Engineer: The target is a PilT protein domain protein from Acidobacteriaceae, possibly just one domain of it: MSRTSQLLFDSYSEHLLAGEPLYISCISHFELFVGLEKSLHQYSRQVQLTRLLLTLEVLPFEDQDALEAARIRAELERTKQPIGPYDTLIAGHAIARNLTLITANVREFARVPNLKWQDWTIPSQPNP

The starting design is an 88-residue minibinder: NNRISPKELSKQADEAYKELMKMMDPNDEYDRKVAKQIEKVYKAAKALIKDGSDEAFDLAVKLVNPLLLLANGDMLEELNKSGGILVP

Modelled complex:
């Protein structure tokens, strides 16, 4: 069992034990479905995806989210610091809903102004 | 409803716990730490199943699923790479 999986399990399970809500953007949900469609182990991955989604609420992408994502994209283009187009949508979703994004994709998301993010795979991350 | 029964959920929890504890090296400090977390989650889930209320059972389902995810693959790791979980 990898240390990355252990660290993710620790943080994820603590949120569930505390009764705290966990969410996923429908954009991230889409990306997991793409991975499923491409998988050679489709049945096993379908079971795992179903289990994961039982613990998460899928957030729809609405006008408020689109507005924030558009602001992010325009700013990043002005400063010539583009990130992936789906990452832009996910960042806008997080900001519009005043949520913290938990991600290992720090290189991309750290470019987004005003985005709250954490990487649960880093053991000494502070909990402010 | 396609809800899992309390008996089947309890069985899944027991099997996941057993498999996870077999993976733990008692001489590894990280494995000892995660084993304590696994036990904490497992005991909480079992108590919630025994409680029997709908609210307790819904939380028990949420607690057994991370055990099953950890025992059977890296779906949490995949999500963390593909855009991630959102928290308050």
């Amino acid at each position: 069992m990898s240390r990355t999986s252990q660290l993710l399990f620790d943080s994820y399970s603590e949120h569930l034990l505390a009764g705290e809500p966990l969410y996923i953007s429908c954009i991230s949900h889409f990306e997991l479905f793409v991975g499923l469609e491409k998988s050679l182990h489709q049945y096993s991955r379908q079971v795992q995806l179903t289990r994961l989604l039982l613990t998460l609420e899928v957030l729809p992408f609405e006008d408020q989210d689109a507005l924030e994502a558009a602001r992010i994209r325009a700013e990043l283009e002005r400063t010539k610091q583009p990130i992936g187009p789906y990452d832009t949508l996910i960042a806008g979703h997080a900001i519009a809903r005043n949520l913290t994004l938990i991600t290992a994709n720090v290189r991309e998301f750290a470019r987004v102004p005003n985005l709250k993010w954490q990487d649960w795979t880093i053991p000494s991350q502070p909990n402010p | 409803n396609n809800r899992i029964s309390p008996k089947e959920l309890s069985k899944q929890a027991d099997e996941a716990y057993k498999e996870l504890m077999k993976m733990m090296d008692p001489n590894d400090e990280y494995d000892r730490k995660v084993a304590k977390q696994i036990e904490k989650v497992y005991k909480a889930a079992k108590a919630l199943i025994k409680d029997g209320s709908d609210e307790a059972f819904d939380l028990a389902v949420k607690l057994v699923n991370p055990l099953l995810l950890l025992a059977n693959g890296d779906m949490l790791e995949e999500l963390n790479k593909s855009g991630g979980i959102l928290v308050p």

Where do they meet?

Analyst: Binder helices 2 and 3 lie against the target's N-terminal helix, around Phe9, Tyr12 and Leu16. Helices 3 and 4 reach target Gln48, Arg51 and Leu52, and the binder's final strand pairs with target Tyr23, Thr100 and Ile102. Nothing here is measured in a lab: the structures are computed, and each outcome reflects how a prediction rates the interface.

Engineer: Take Gly73Thr. That binder glycine sits in the loop before helix 4, grazing target Gln48.

Analyst: The mutant ranks far lower. Thr73 only brushes target Met1 and Ser5, and binder Leu67 loses target Phe9. The turn may need glycine's flexibility or small size.

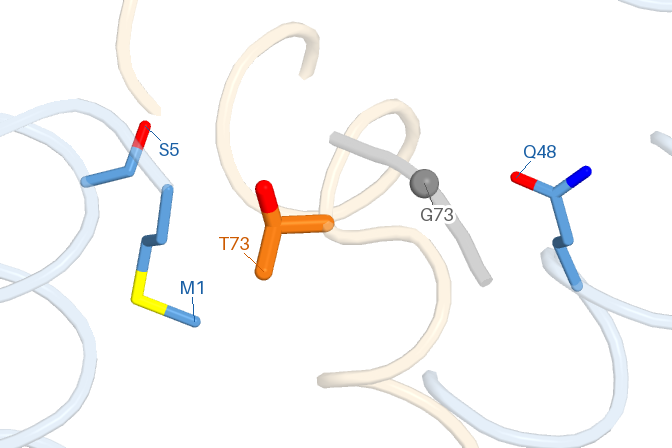
Gly73Thr near target Met1, Ser5 and Gln48, with the old side chain gray, the new one orange and target residues blue. Only one of the repeated predictions is pictured each time, with dashes for its possible hydrogen bonds; a bond that most other predictions lack is treated as absent in the text.

Engineer: What about Leu69Ile + Ser82Ala? Leu69, in helix 3, rests on target Tyr12, Gln48, Arg51 and Leu52, while loop residue Ser82 skims Glu31, Leu32 and Ile90.

Analyst: The modelled interaction gets stronger, and this becomes the current lead. Ile69 keeps Arg51 and Leu52 and makes a backbone hydrogen bond to Gln48. Ala82 meets Leu32 and makes one to Ser28. Alanine may suit that leucine better than a polar serine does, but neither substitution can be credited separately.

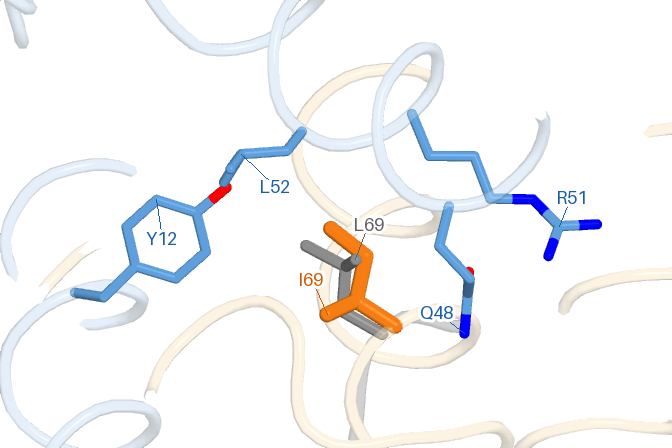
Leu69Ile with target Tyr12, Gln48, Arg51 and Leu52.

Engineer: And Asn72Asp, in helix 3, where the asparagine lightly touches target Gln48 and Arg51?

Analyst: It ranks about level with the current lead and is not kept. Asp72 lies against Gln48 but forms no salt bridge with Arg51, so the added charge seems to go unused.

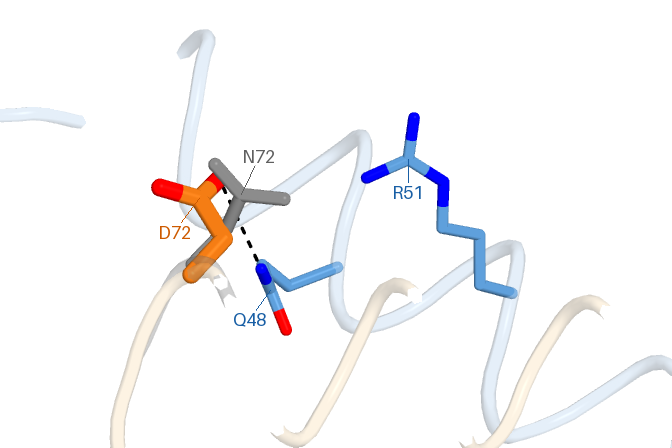
Asn72Asp beside target Gln48 and Arg51.

Engineer: Back to the glycine grazing target Gln48: how does Gly73Leu fare?

Analyst: It is a much poorer predicted binder. Leu73 reaches target Ser5 and Leu8, but binder Val34 loses Gln6 and binder Gln37 loses Phe9. As with threonine, a side chain here seems to disturb the surrounding fit.

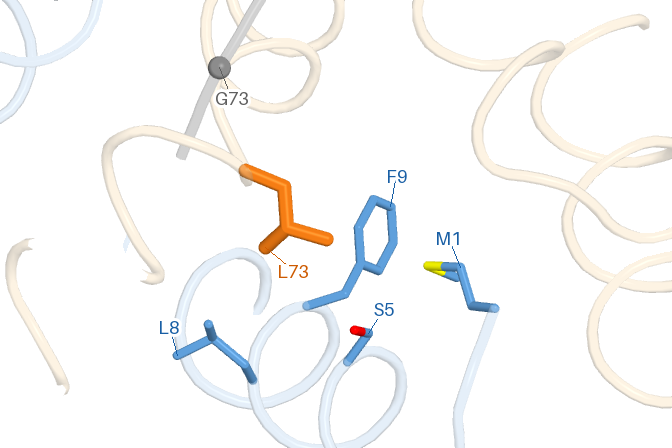
Gly73Leu with target Met1, Ser5, Leu8 and Phe9, the old binder laid onto the new pose.

Engineer: Consider Leu20Asn + Asn80Ala. Leu20, in helix 1, hardly reaches target Met1, and Asn80, in helix 4, leans on Leu8.

Analyst: The calculation strongly disfavors the pair. Asn20 still brushes Met1, and Ala80 keeps Leu8 while adding a backbone hydrogen bond with Ala104. Those contacts don't explain the drop. A polar residue at 20 might upset the binder's own packing, though either substitution could be responsible.

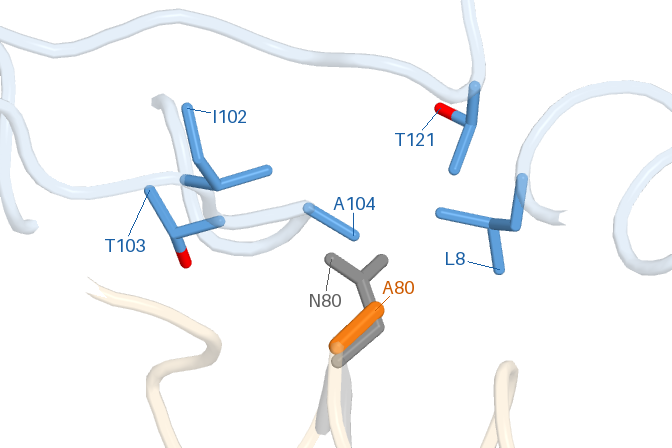
Asn80Ala among target Leu8, Ile102, Thr103 and Ala104.

Engineer: What does Ala82Leu do? The alanine touches target Leu32, and its backbone bonds to Ser28.

Analyst: The modelled interaction gets much weaker. Leu82 contacts Glu31 and Leu32, but the Ser28 bond is gone. This spot probably has room only for something small, like serine or alanine.

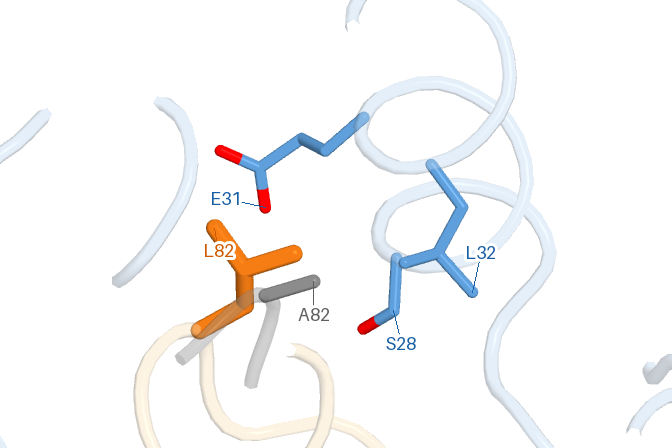
Ala82Leu against target Ser28, Glu31 and Leu32.

Engineer: Now Asn80Met alone, replacing the asparagine that leans on target Leu8.

Analyst: This mutant is favored by the calculation and takes over as the current lead. Met80 spans Leu8 and Ile102 and makes a backbone hydrogen bond with Ala104. Ala80 has that bond too, so the likelier advantage is a long, flexible, nonpolar side chain reaching between hydrophobic target residues.

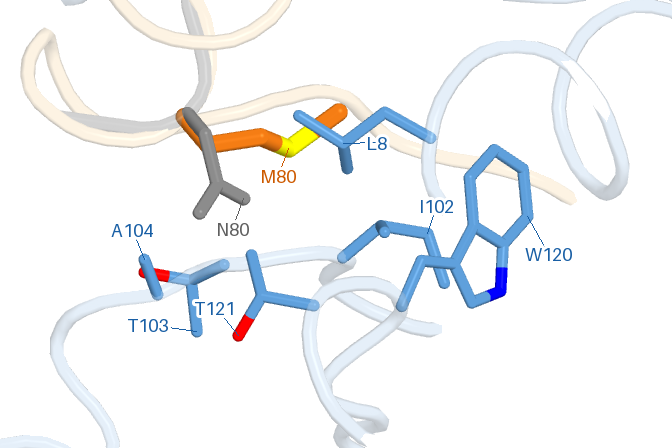
Asn80Met with target Leu8, Ile102, Ala104 and Trp120.

Engineer: How about Leu68Ile + Ile85Tyr? Leu68, in helix 3, contacts target Arg51. Ile85, in the strand, sits against Tyr12, Ile102 and Trp120 and pairs its backbone with Ile102.

Analyst: That ranks lower, so the current lead stands. Ile68 keeps Arg51. Tyr85 retains the pairing and adds His15 and Leu22, but gives up Trp120, while binder Met80 loses Ile102. The ring may crowd this pocket, although the change at 68 could also contribute.

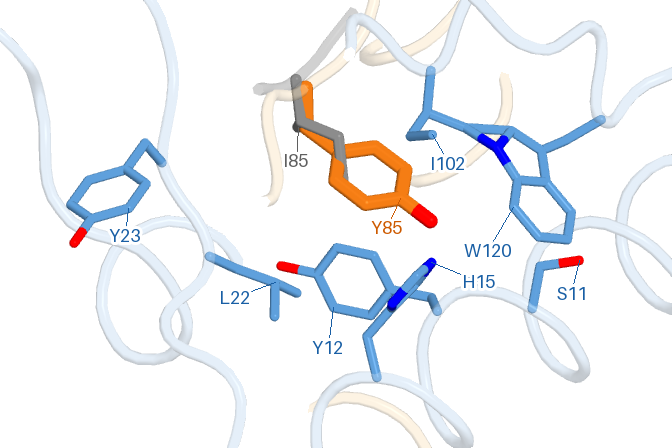
Ile85Tyr among target Tyr12, His15, Leu22, Ile102 and Trp120.

Engineer: Take Asp31Leu + Lys62Gln. Asp31, in helix 2, has a salt bridge with target Arg3 and a hydrogen bond to Gln6. Lys62, in helix 3, lies along Leu16.

Analyst: Predicted binding falls sharply. Leu31 only grazes Gln6, and Gln62 scarcely reaches Leu16, Leu54 and Thr55. Leucine cannot replace aspartate's polar bonds, which is a plausible cause, but the looser packing at 62 comes with it.

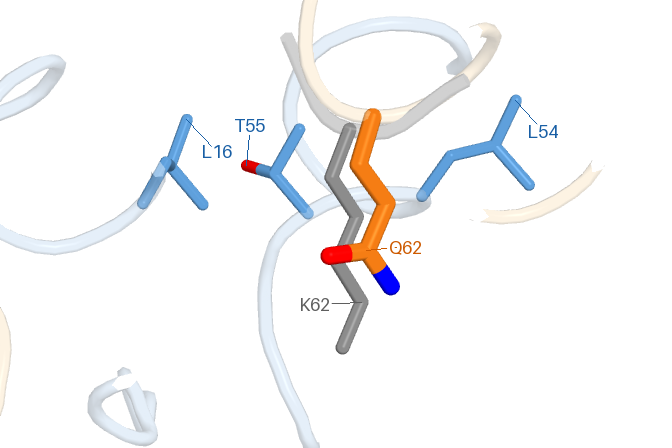
Lys62Gln near target Leu16, Leu54 and Thr55.

Engineer: And Lys33Arg, at a helix 2 position with no consistent target contact?

Analyst: The ranking hardly moves, and lysine stays. Arginine finds no lasting partner either, as might be expected of a swap that preserves charge away from the contact surface.

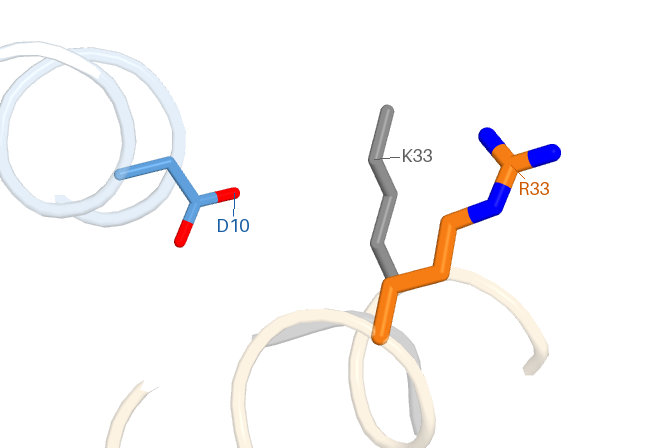
Lys33Arg with target Asp10.

Engineer: What of Leu70Val + Asn72Glu? Leu70, in helix 3, covers target Met1, Ser5 and Phe9, and Asn72 skims Gln48 and Arg51.

Analyst: The calculation has no real preference, so the current lead is retained. Glu72 forms the salt bridge with Arg51 that the shorter aspartate lacks. Val70 keeps Met1 and Phe9 but loses Ser5. A gain and a loss may cancel, or neither may matter much.

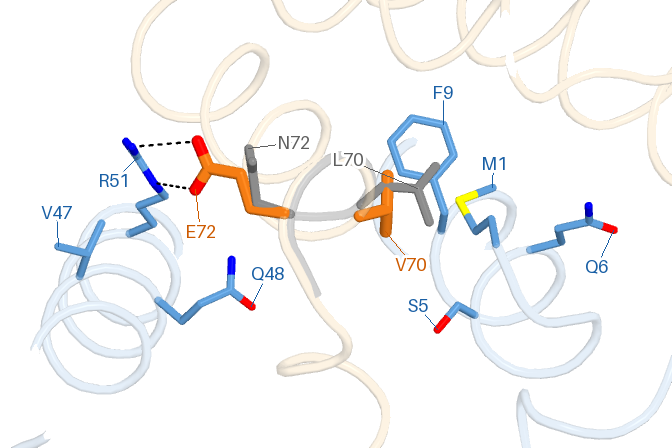
Leu70Val + Asn72Glu with target Met1, Ser5, Phe9, Gln48 and Arg51.

Engineer: Then Leu68Met, where the leucine rests on target Arg51?

Analyst: The modelled interaction is essentially unchanged, and the substitution is set aside. Met68 rests on the same arginine, suggesting that either nonpolar chain can lie along its stem.

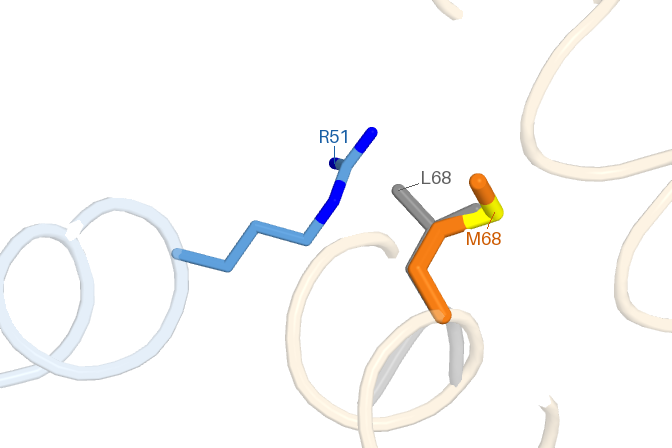
Leu68Met beside target Arg51.

Engineer: Gly84His changes the loop just before the strand, where glycine brushes target Ile24, Ser28 and Ile102.

Analyst: It is a poorer predicted binder. His84 contacts Ile90 and Leu101 and hydrogen bonds to Thr103, yet binder Ala82 loses its bond to Ser28 and binder Glu77 loses one to Ser5. Making room for the ring probably shifts the neighbouring residues.

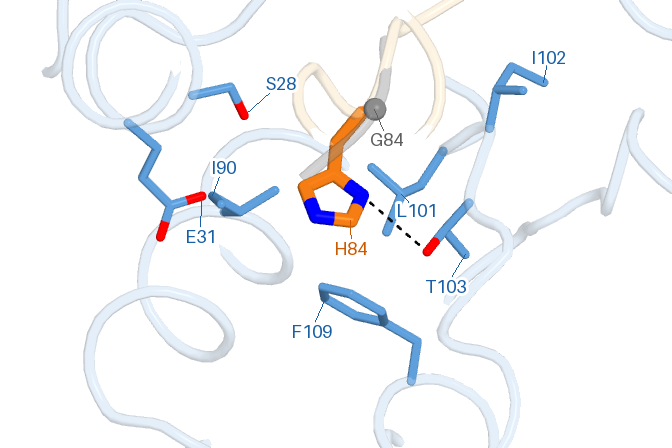
Gly84His among target Ser28, Ile90, Leu101, Ile102 and Thr103.

Engineer: What happens with Leu86Tyr? This strand leucine pairs its backbone with target Tyr23 and nestles against Tyr23, Ala94, Leu99 and Leu101.

Analyst: It comes out roughly even and is not carried forward. Tyr86 keeps all of that, adds Ser25, Leu59, Ile90 and His93, and hydrogen bonds to the Ile90 backbone. The pocket appears to accept a ring, though the extra contacts bring no predicted benefit.

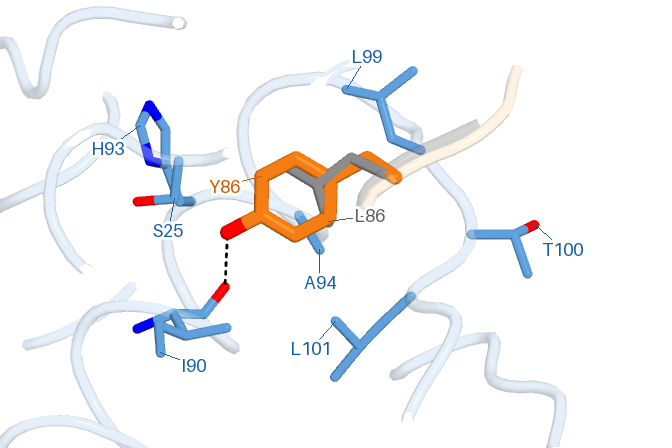
Leu86Tyr with target Ser25, Ile90, His93, Ala94, Leu99 and Leu101.

Engineer: Consider Asp74Glu + Glu77Leu, both in helix 4. Asp74 grazes target Ser5 and Gln48. Glu77 hydrogen bonds to Ser2 and Ser5 and lies against Thr4 and Leu8.

Analyst: This mutant is heavily disfavored by the calculation. Glu74 has no stable contact, and Leu77 keeps Thr4 and Leu8 but none of the hydrogen bonds. The carboxylate at 77 likely suits the serines and exposed backbone at the start of the target helix, though its effect is not isolated.

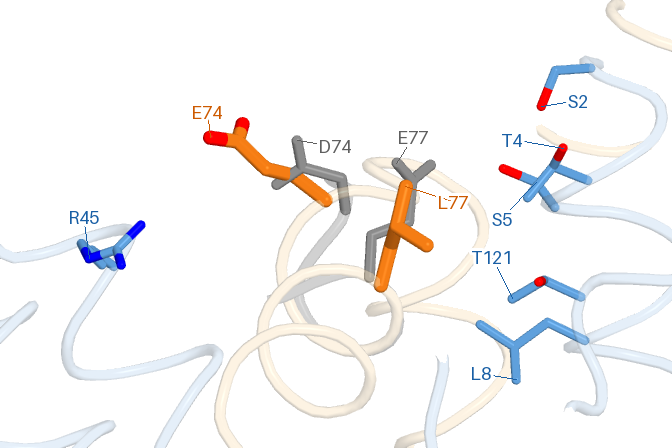
Asp74Glu + Glu77Leu with target Ser2, Thr4, Ser5, Leu8 and Arg45.

Engineer: And Gln37Leu + Glu77Leu? Glu77 holds those same serines, while Gln37, in helix 2, touches target Phe9 and Asp10 and hydrogen bonds to Ser13 and Glu14.

Analyst: Again the ranking is far lower. Leu37 makes no steady contact, Leu77 keeps only Leu8, and binder Lys40 loses its salt bridge with Glu14. The shared Glu77Leu is a suspect in both mutants, but losing glutamine's hydrogen bonds could be costly too.

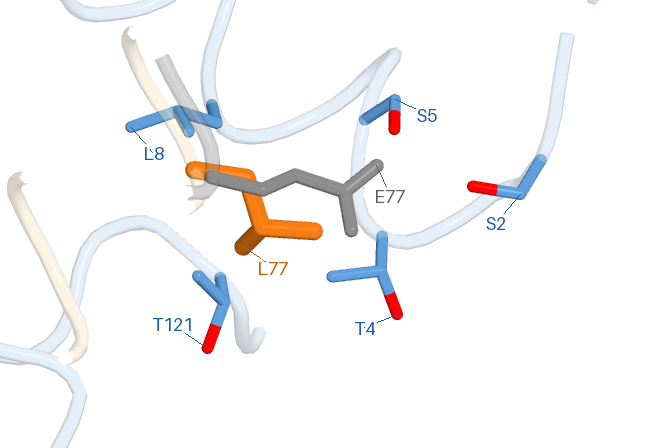
Glu77Leu near target Ser2, Thr4, Ser5 and Leu8.

Engineer: What about Val87Thr? The strand valine pairs its backbone with target Thr100 and contacts Thr100 and Ile102.

Analyst: Predicted binding stays about the same, and valine remains. Thr87 preserves the pairing and touches Ile102 and Trp120. Its similar branched shape probably lets it stand in.

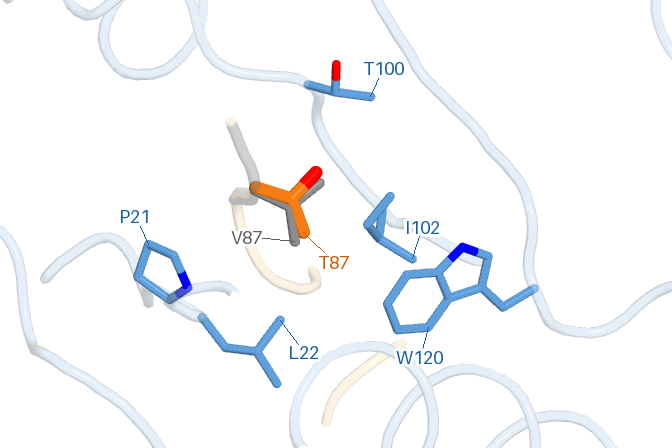
Val87Thr with target Thr100, Ile102 and Trp120.

Engineer: Which design ranks best overall?

Analyst: The one carrying Leu69Ile + Asn80Met + Ser82Ala. It ranks far above the start, and its interface is predicted with confidence: NNRISPKELSKQADEAYKELMKMMDPNDEYDRKVAKQIEKVYKAAKALIKDGSDEAFDLAVKLVNPLLILANGDMLEELMKAGGILVP

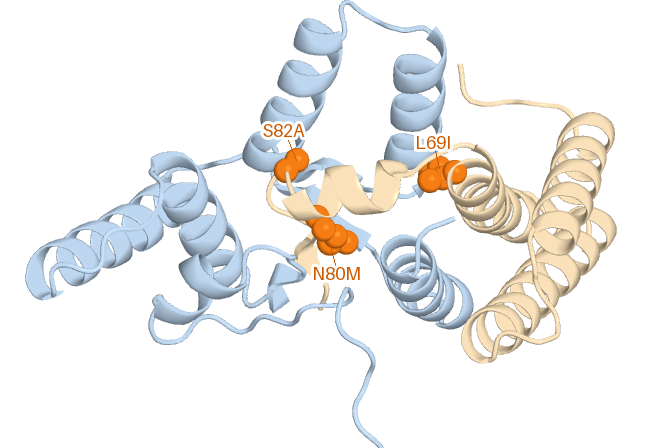
The whole final complex, target pale blue and binder pale orange, with side chains that differ from the start as orange spheres.

Engineer: So what does this target want from a binder?

Analyst: The predictions favor nonpolar cover for target Leu8, Phe9, Tyr12, Leu52 and Ile102, supplied by binder residues such as Pro66, Ile69, Leu76, Met80 and Ile85. The clearest single gain is long, flexible methionine at 80. Binder positions 85 to 87 pair their backbones with the target, with leucine or tyrosine accepted at 86 and valine or threonine at 87.

At the polar rim, the predictions favor keeping binder Asp31 for target Arg3 and Gln6, Gln37 for Ser13 and Glu14, and Glu77 for Ser2 and Ser5, though that evidence comes from paired substitutions. They disfavor leucine at those positions, replacing binder Gly73 or Gly84, bulk at 82 and possibly a ring at 85. In these models, extra contacts are worth little when they displace the existing fit.